# A minibinder against a Flavobacteriaceae N-acetyltransferase

The starting design was an 85-residue minibinder modelled against an N-acetyltransferase from Flavobacteriaceae.

Target sequence: MSLEIKKNDFLRQFETKIEDCLIKLEYSEQAKNIFLTRFEIHKSLPAEKYQDLFIKLVLDQLAEEEHKVVPTCPKVAAFFKKHRAEYKHLLPAGITL

Starting design: SGNMKVGSVDISDLTKEAVKEEMRKIIKNNLGLDPDQFEVSLPENVLEPRAVSVEFEDKDGKNKIIFLVELIPDGLIRISYAHYN

The predicted pose of the binder on its target:
């Protein structure tokens, strides 16, 4: 399944809509770091189906753009812990998991 | 191996002093660390660009904490944190 991820710079969030139901991940850019701060998913959507897929697609997009990522959102941090081998390179230098 | 502890706290007092006090509370209560082992400071213009990130280590360099201090809608400050060791 593929989702179209929009980076909404006005609201400072990555977002997608599934049948008019919003999924979003708020961010803040500070120098070379992108902080991923707050995840929200519309209550009508099954989070077990979409949450990790959405986070994965956002992180894959950020990896292509060579940003470093600081997860301050617990759901994103949990994703990093679960998929450490694939995504640890996105964390700022000197950080180990 | 490292442990990653993350989260955020919203406060309504927009002063630099309130932000520093809340950062110390996060260190103690949310992270279980001694706030006196960190030299917590903020730039003079902490909220002028709507957000700033700052990073601190304890005296031994064993714990690093990254904070993001943001002005968010409704006139609140959100203090987001990530702890690595």
């Amino acid at each position: 399944m593929s989702l179209e991820i929009k980076k909404n710079d006005f609201l400072r969030q990555f977002e997608t809509k599934i049948e008019d139901c919003l999924i979003k991940l708020e961010y803040s850019e500070q120098a070379k770091n992108i902080f991923l701060t707050r995840f929200e998913i519309h209550k009508s959507l099954p989070a077990e189906k979409y949450q990790d897929l959405f986070i994965k697609l956002v992180l894959d997009q950020l990896a292509e753009e060579e940003h470093k990522v600081v997860p301050t959102c617990p759901k994103v941090a949990a994703f990093f812990k679960k998929h450490r081998a694939e995504y640890k390179h996105l964390l700022p230098a000197g950080i180990t998991l | 191996s490292g442990n990653m502890k993350v989260g955020s706290v919203d406060i309504s007092d927009l002063t630099k002093e309130a932000v520093k006090e809340e950062m110390r509370k996060i260190i103690k209560n949310n992270l279980g660390l001694d706030p006196d082992q960190f030299e917590v400071s903020l730039p003079e213009n902490v909220l002028e660009p709507r957000a700033v990130s700052v990073e601190f280590e304890d005296k031994d360099g064993k714990n690093k904490i990254i904070f993001l201090v943001e002005l968010i809608p409704d006139g609140l400050i959100r203090i987001s944190y990530a702890h690595y060791n």

The binder engaged the target mainly through four strands. On the first, Met4 and Val6 lay against target Pro71 and helical Ala77, the Met4 backbone hydrogen-bonded to target Lys81, and Gly7 paired with the backbone of target Thr72. Binder Ser53, Ile66 and Leu68, on the second and third strands, gathered around target Phe35. On the fourth, Ser80 met target Thr72 and Tyr84 met target Ile95. Binder Arg50 and Arg78 sat near the similarly charged target Arg12 and Arg38, respectively.

All structures and binding effects here are model predictions, so experiments might show otherwise.

## 1. S53Q, L68V and R78Q

With S53Q, L68V and R78Q, the design ranked far lower than the start. Binder Gln53 added a hydrogen bond to target Asn33, and Gln78 exchanged the proximity of target Arg38 for hydrogen bonds to Glu26 and Thr37. However, the shorter Val68 kept only target Phe35, losing Ser28 and Gln30, and the binder shifted, its Val6 leaving target Pro71. New polar bonds apparently did not compensate for the altered packing.

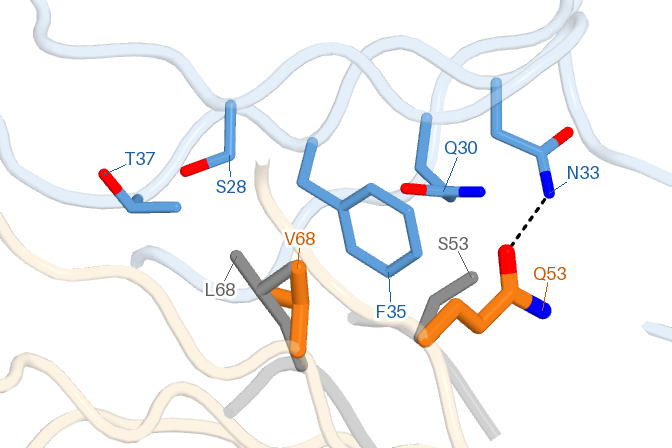
L68V and S53Q near target Ser28, Gln30, Asn33 and Phe35, with old side chains gray, new ones orange and target residues blue. Dashes in these pictures mark polar contacts in a single prediction; the text follows the consensus of the predictions, so the two can differ.

## 2. S53D, F67R and E70I

The combination of S53D, F67R and E70I was far inferior by the score. No reliable binding arrangement emerged. Charge at binder positions 53 and 67, both formerly beside aromatic target Phe35, may have been unfavorable, but the mutations could not be judged separately.

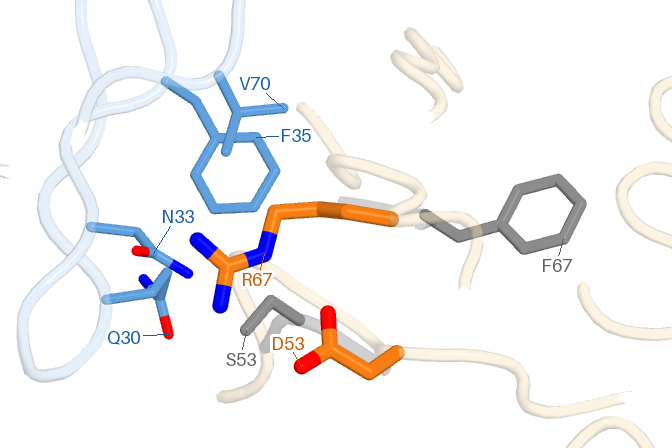
F67R and S53D laid onto the earlier pose, with target Gln30, Asn33, Phe35 and Val70.

## 3. A51L, L68V and E70I

Predicted affinity fell sharply with A51L, L68V and E70I, and the binder's placement was uncertain. All three original residues had bordered target Ser28, although only Leu68 made substantial contact. Larger or less polar neighbors may have fitted this polar edge poorly.

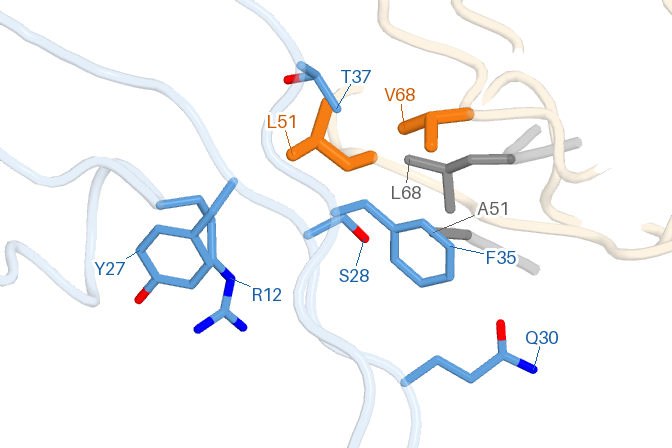
L68V and A51L beside target Ser28, Gln30 and Phe35.

## 4. Y84F

The mutation Y84F came out far ahead in the prediction and became the running best. Binder Tyr84 had rested against target Ile95, whereas Phe84 reached both Ile95 and Leu91. Removing the hydroxyl probably let the ring settle between these aliphatic side chains without burying a polar group. The gain came even though binder Leu68 lost touch with target Ser28.

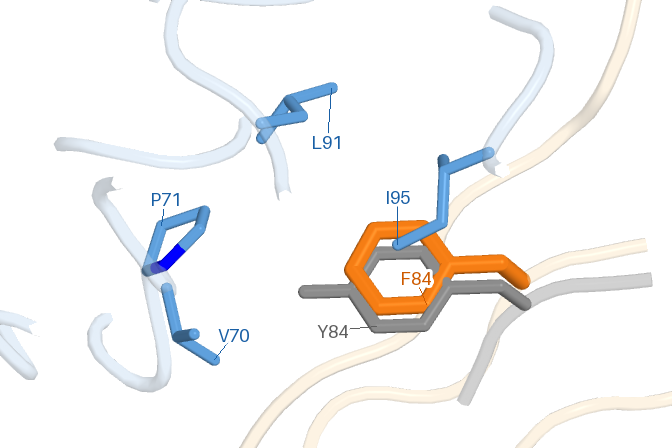
Y84F with target Val70, Pro71, Leu91 and Ile95.

## 5. V52T

V52T left predicted affinity essentially unchanged and was not retained. Either side chain, on the binder's second strand, only grazed target Gln30. Elsewhere, binder Arg50 gained contact with target Arg12, Leu68 regained target Ser28, and Met4 lost its hydrogen bond to target Lys81, with no net effect.

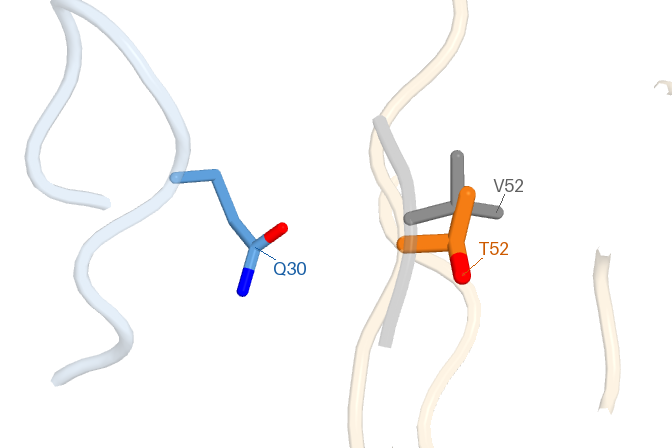
V52T beside target Gln30.

## 6. L47V

The design carrying L47V ranked level with the running best, which stayed in place. Neither residue at this binder loop position touched the target consistently, which probably explained the indifference.

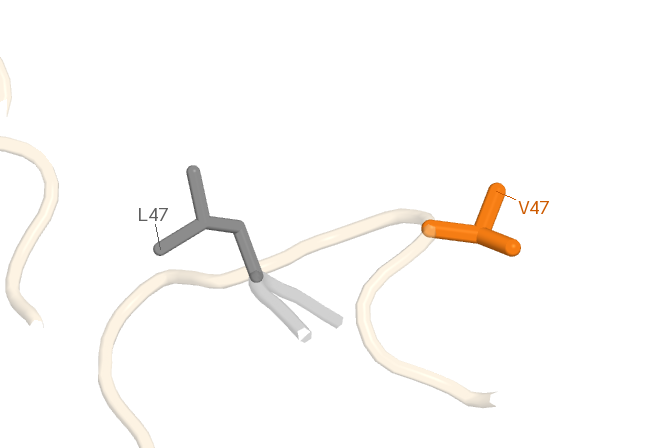
L47V, with the old binder laid onto the new pose and no target residue close enough to draw.

## 7. M4V

With M4V, the modelled interface deteriorated greatly. Binder Met4 had reached target Pro71, Ala77, Phe80 and Leu97, while its backbone bonded to Lys81. Val4 retained only Leu97. A short side chain that branches near the backbone seemed unable to span this largely hydrophobic site between helix and loop.

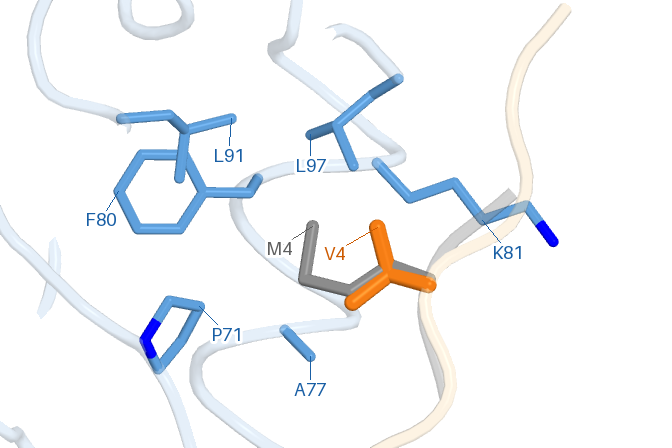
M4V among target Pro71, Ala77, Phe80, Lys81 and Leu97.

## 8. S53I

S53I ranked far below the running best. Like the serine, binder Ile53 touched target Gln30 and Phe35, but other contacts changed. Binder Met4 lost target Ala77 and its bond to Lys81, and Ile66 lost target Val70. The added bulk may have nudged the sheet out of position, at a cost that new polar links, including a salt bridge from binder Arg78 to target Glu26, did not repay.

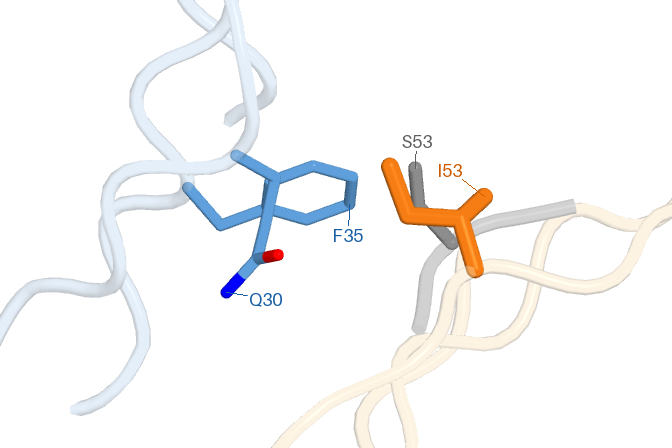
S53I against target Gln30 and Phe35.

## 9. S53I, L68R and F84S

Together, S53I, L68R and F84S came out far behind in the prediction. The binder adopted a different pose, in which none of these positions held lasting contact with the target. Replacing Leu68 with a charged residue and Phe84 with a small polar one plausibly weakened two hydrophobic anchors, although S53I had already been costly alone.

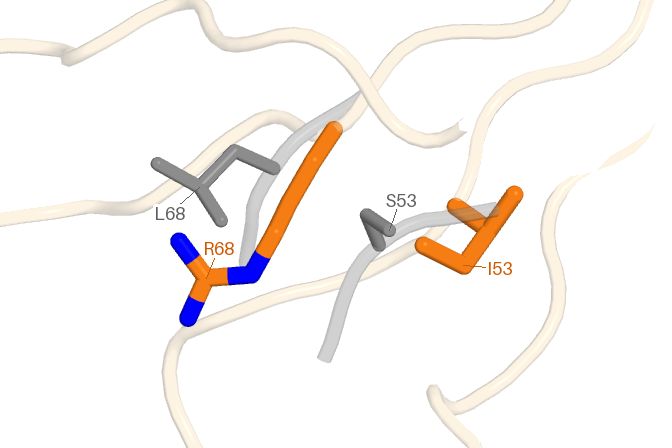
L68R and S53I, with the old binder laid onto the new pose and no target residue near enough to show.

## 10. K5E, Q37E and E70Q

Predicted affinity rose with K5E, Q37E and E70Q, and this design, still carrying Y84F, became the running best. Binder positions 5 and 37 had no persistent target contact before or after, and Gln70 skimmed target Ser28 and Thr37 as Glu70 had. Binder Arg50 gained contact with target Arg12, and Leu68 with target Ser28, but both contacts had appeared with V52T without benefit. The contacts therefore did not explain the gain. The binder's more negative net charge may have contributed, but no mutation was tested alone.

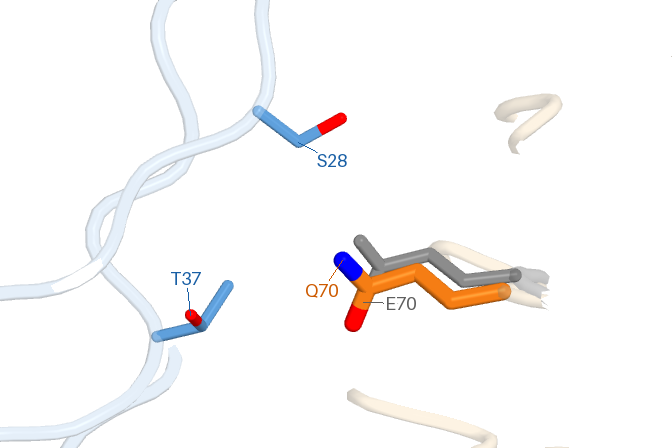
E70Q beside target Ser28 and Thr37.

## 11. A82P

A82P was greatly inferior by the score. Binder Ala82 had lightly brushed target Val70, Pro71 and Thr72. Pro82 pressed more firmly on Val70, but binder Met4 lost target Ala77, Phe80 and the bond to Lys81. Proline lacks a backbone amide hydrogen and suits strands poorly, so it may have distorted the fourth strand and dislodged the first.

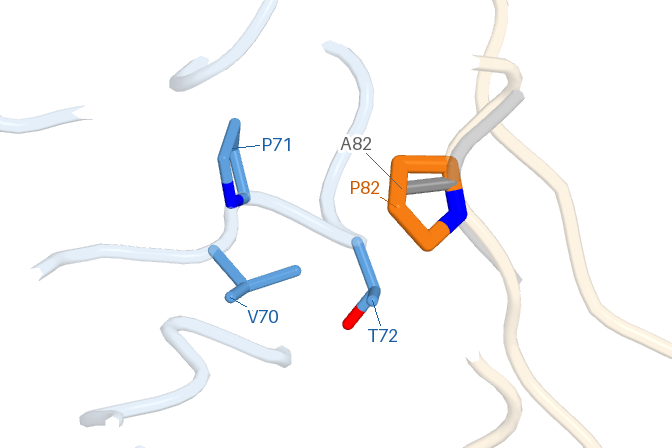
A82P facing target Val70, Pro71 and Thr72.

## 12. I66L

The modelled interface deteriorated markedly with I66L. Binder Ile66 had bridged target Phe35 and Val70, whereas Leu66 met only Phe35, and Met4 again lost target Ala77, Phe80 and the Lys81 bond. Binder His83 gained hydrogen bonds to target Thr96, and Arg78 a salt bridge to target Glu26, without rescuing the design. Since the two isomers are equal in size, the branching of the side chain appeared to matter.

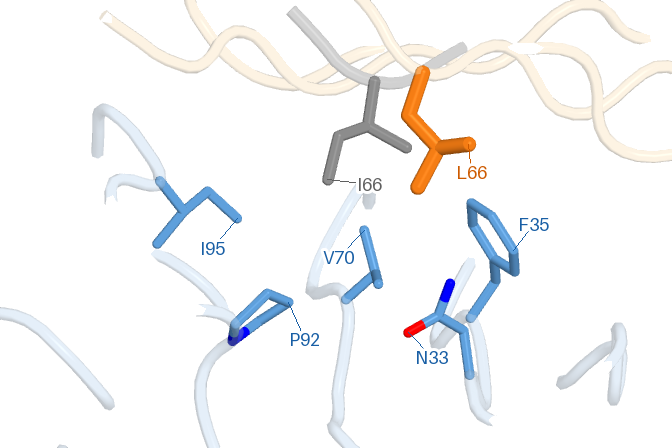
I66L with target Phe35, Val70, Pro92 and Ile95.

## 13. N3A, M4L and F84L

N3A, M4L and F84L together made little difference to the ranking and were not carried forward. Binder position 3 remained peripheral. Leu4 kept target Pro71, Ala77, Leu97 and the Lys81 bond, giving up packing with Phe80 and Lys81 but gaining Leu91. Binder Leu84 held target Ile95 and released Leu91. Leucine thus seemed long enough at position 4, where valine had not been, and may have offset the smaller residue at 84.

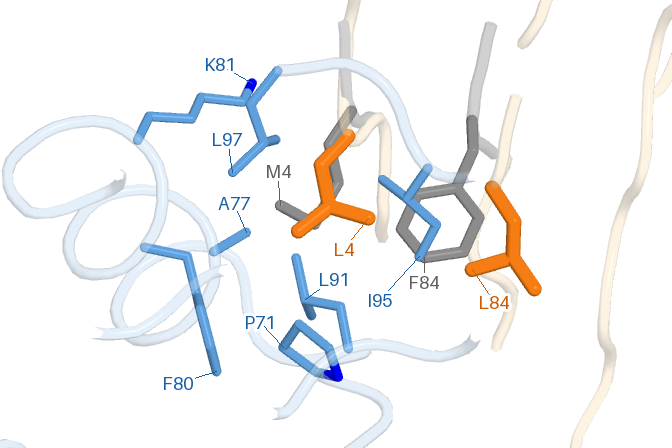
M4L and F84L among target Pro71, Ala77, Leu91, Ile95 and Leu97.

## 14. N3Q, R50K and L68R

The design with N3Q, R50K and L68R ranked far lower, and the model could not place it dependably. The first two mutations were chemically conservative. L68R put a long, charged side chain where leucine had covered target Ser28, Gln30 and Phe35, making it the likeliest cause, though an unproven one.

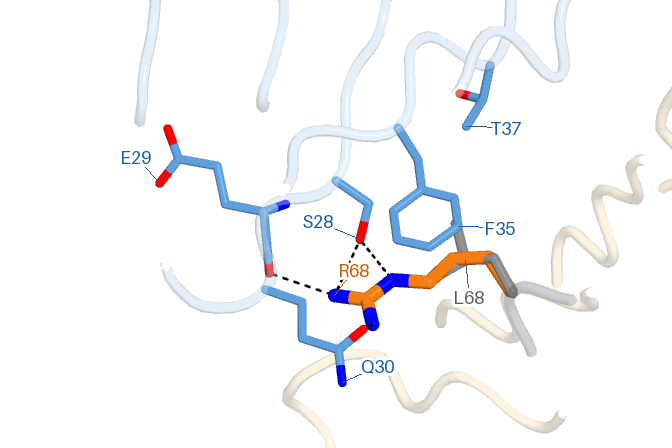
L68R near target Ser28, Gln30 and Phe35.

## 15. G7S, L68Q and S80V

Predicted affinity dropped steeply with G7S, L68Q and S80V, leaving no trustworthy pose. Binder Gly7 and Ser80 had both met target Thr72, so larger residues may have crowded that loop. Gln68 also offered target Phe35 a more polar partner than leucine.

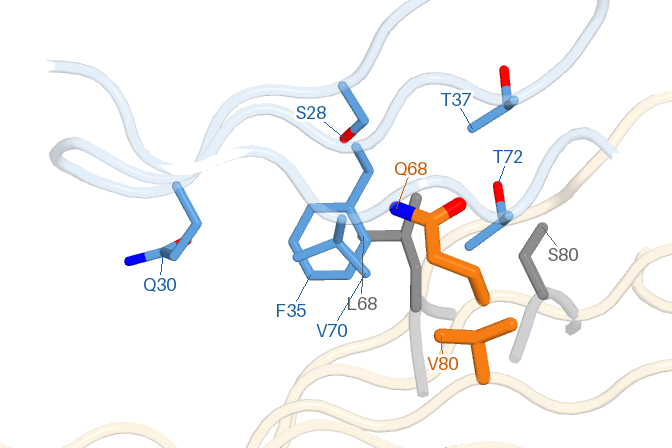
L68Q and S80V with target Ser28, Gln30, Phe35 and Thr72.

## 16. R50L, F67V and A82E

R50L, F67V and A82E left the design far behind in the prediction, with its docking unresolved. Leu50 removed a positive charge near target Arg12, but Val67 shrank a residue that may have supported the binder's fold, and Glu82 introduced a charge where alanine had faced target Val70 and Pro71. Their separate effects remained unknown.

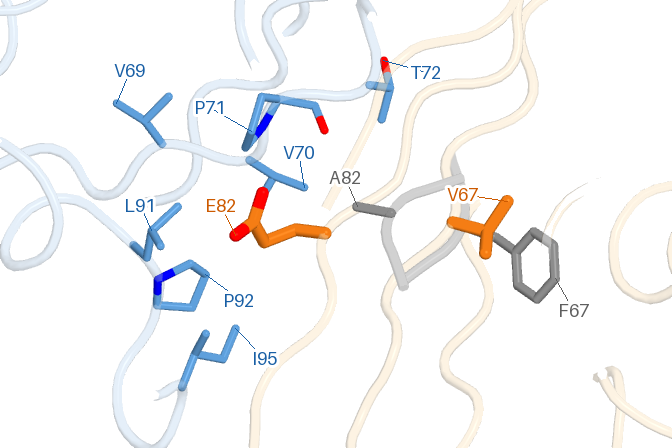
A82E and F67V laid onto the earlier pose, with target Val70, Pro71, Thr72 and Leu91.

## The final design

The best design overall was design 10, carrying K5E, Q37E, E70Q and Y84F. It ranked far higher than the start, and its interface was predicted with confidence.

Final design: SGNMEVGSVDISDLTKEAVKEEMRKIIKNNLGLDPDEFEVSLPENVLEPRAVSVEFEDKDGKNKIIFLVQLIPDGLIRISYAHFN

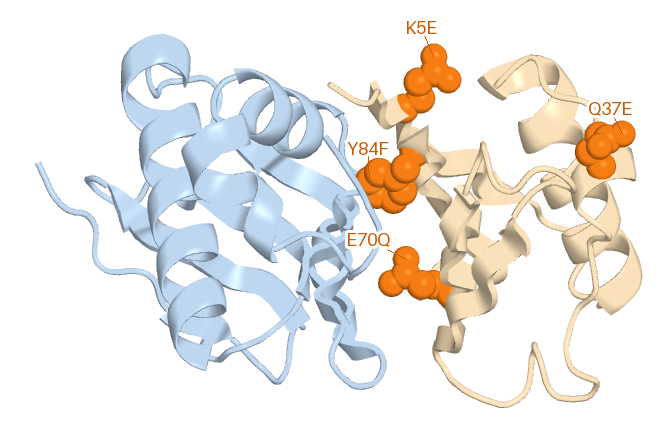
The final complex, with the target pale blue, the binder pale orange and side chains that differ from the start as orange spheres.

## What the target wanted from a binder

The predictions favored hydrophobic side chains of the appropriate reach and shape. Binder position 4 needed methionine, or possibly leucine, to span target Pro71, Ala77 and Leu97, alongside binder Val6. Position 84 favored phenylalanine over tyrosine against target Leu91 and Ile95, and position 66 favored isoleucine over leucine between target Phe35 and Val70. Leucine was the best residue seen at 68, although its replacements always came with other mutations.

Small residues were favored at binder positions 53 and 82 and, less certainly, at 7 and 80 beside target Thr72. The predictions argued against valine at 4, isoleucine at 53 and proline at 82, and more tentatively against charged or polar residues at 68. They also argued against trading packing for polar bonds, since every design that gained a salt bridge while losing hydrophobic contacts ranked far lower.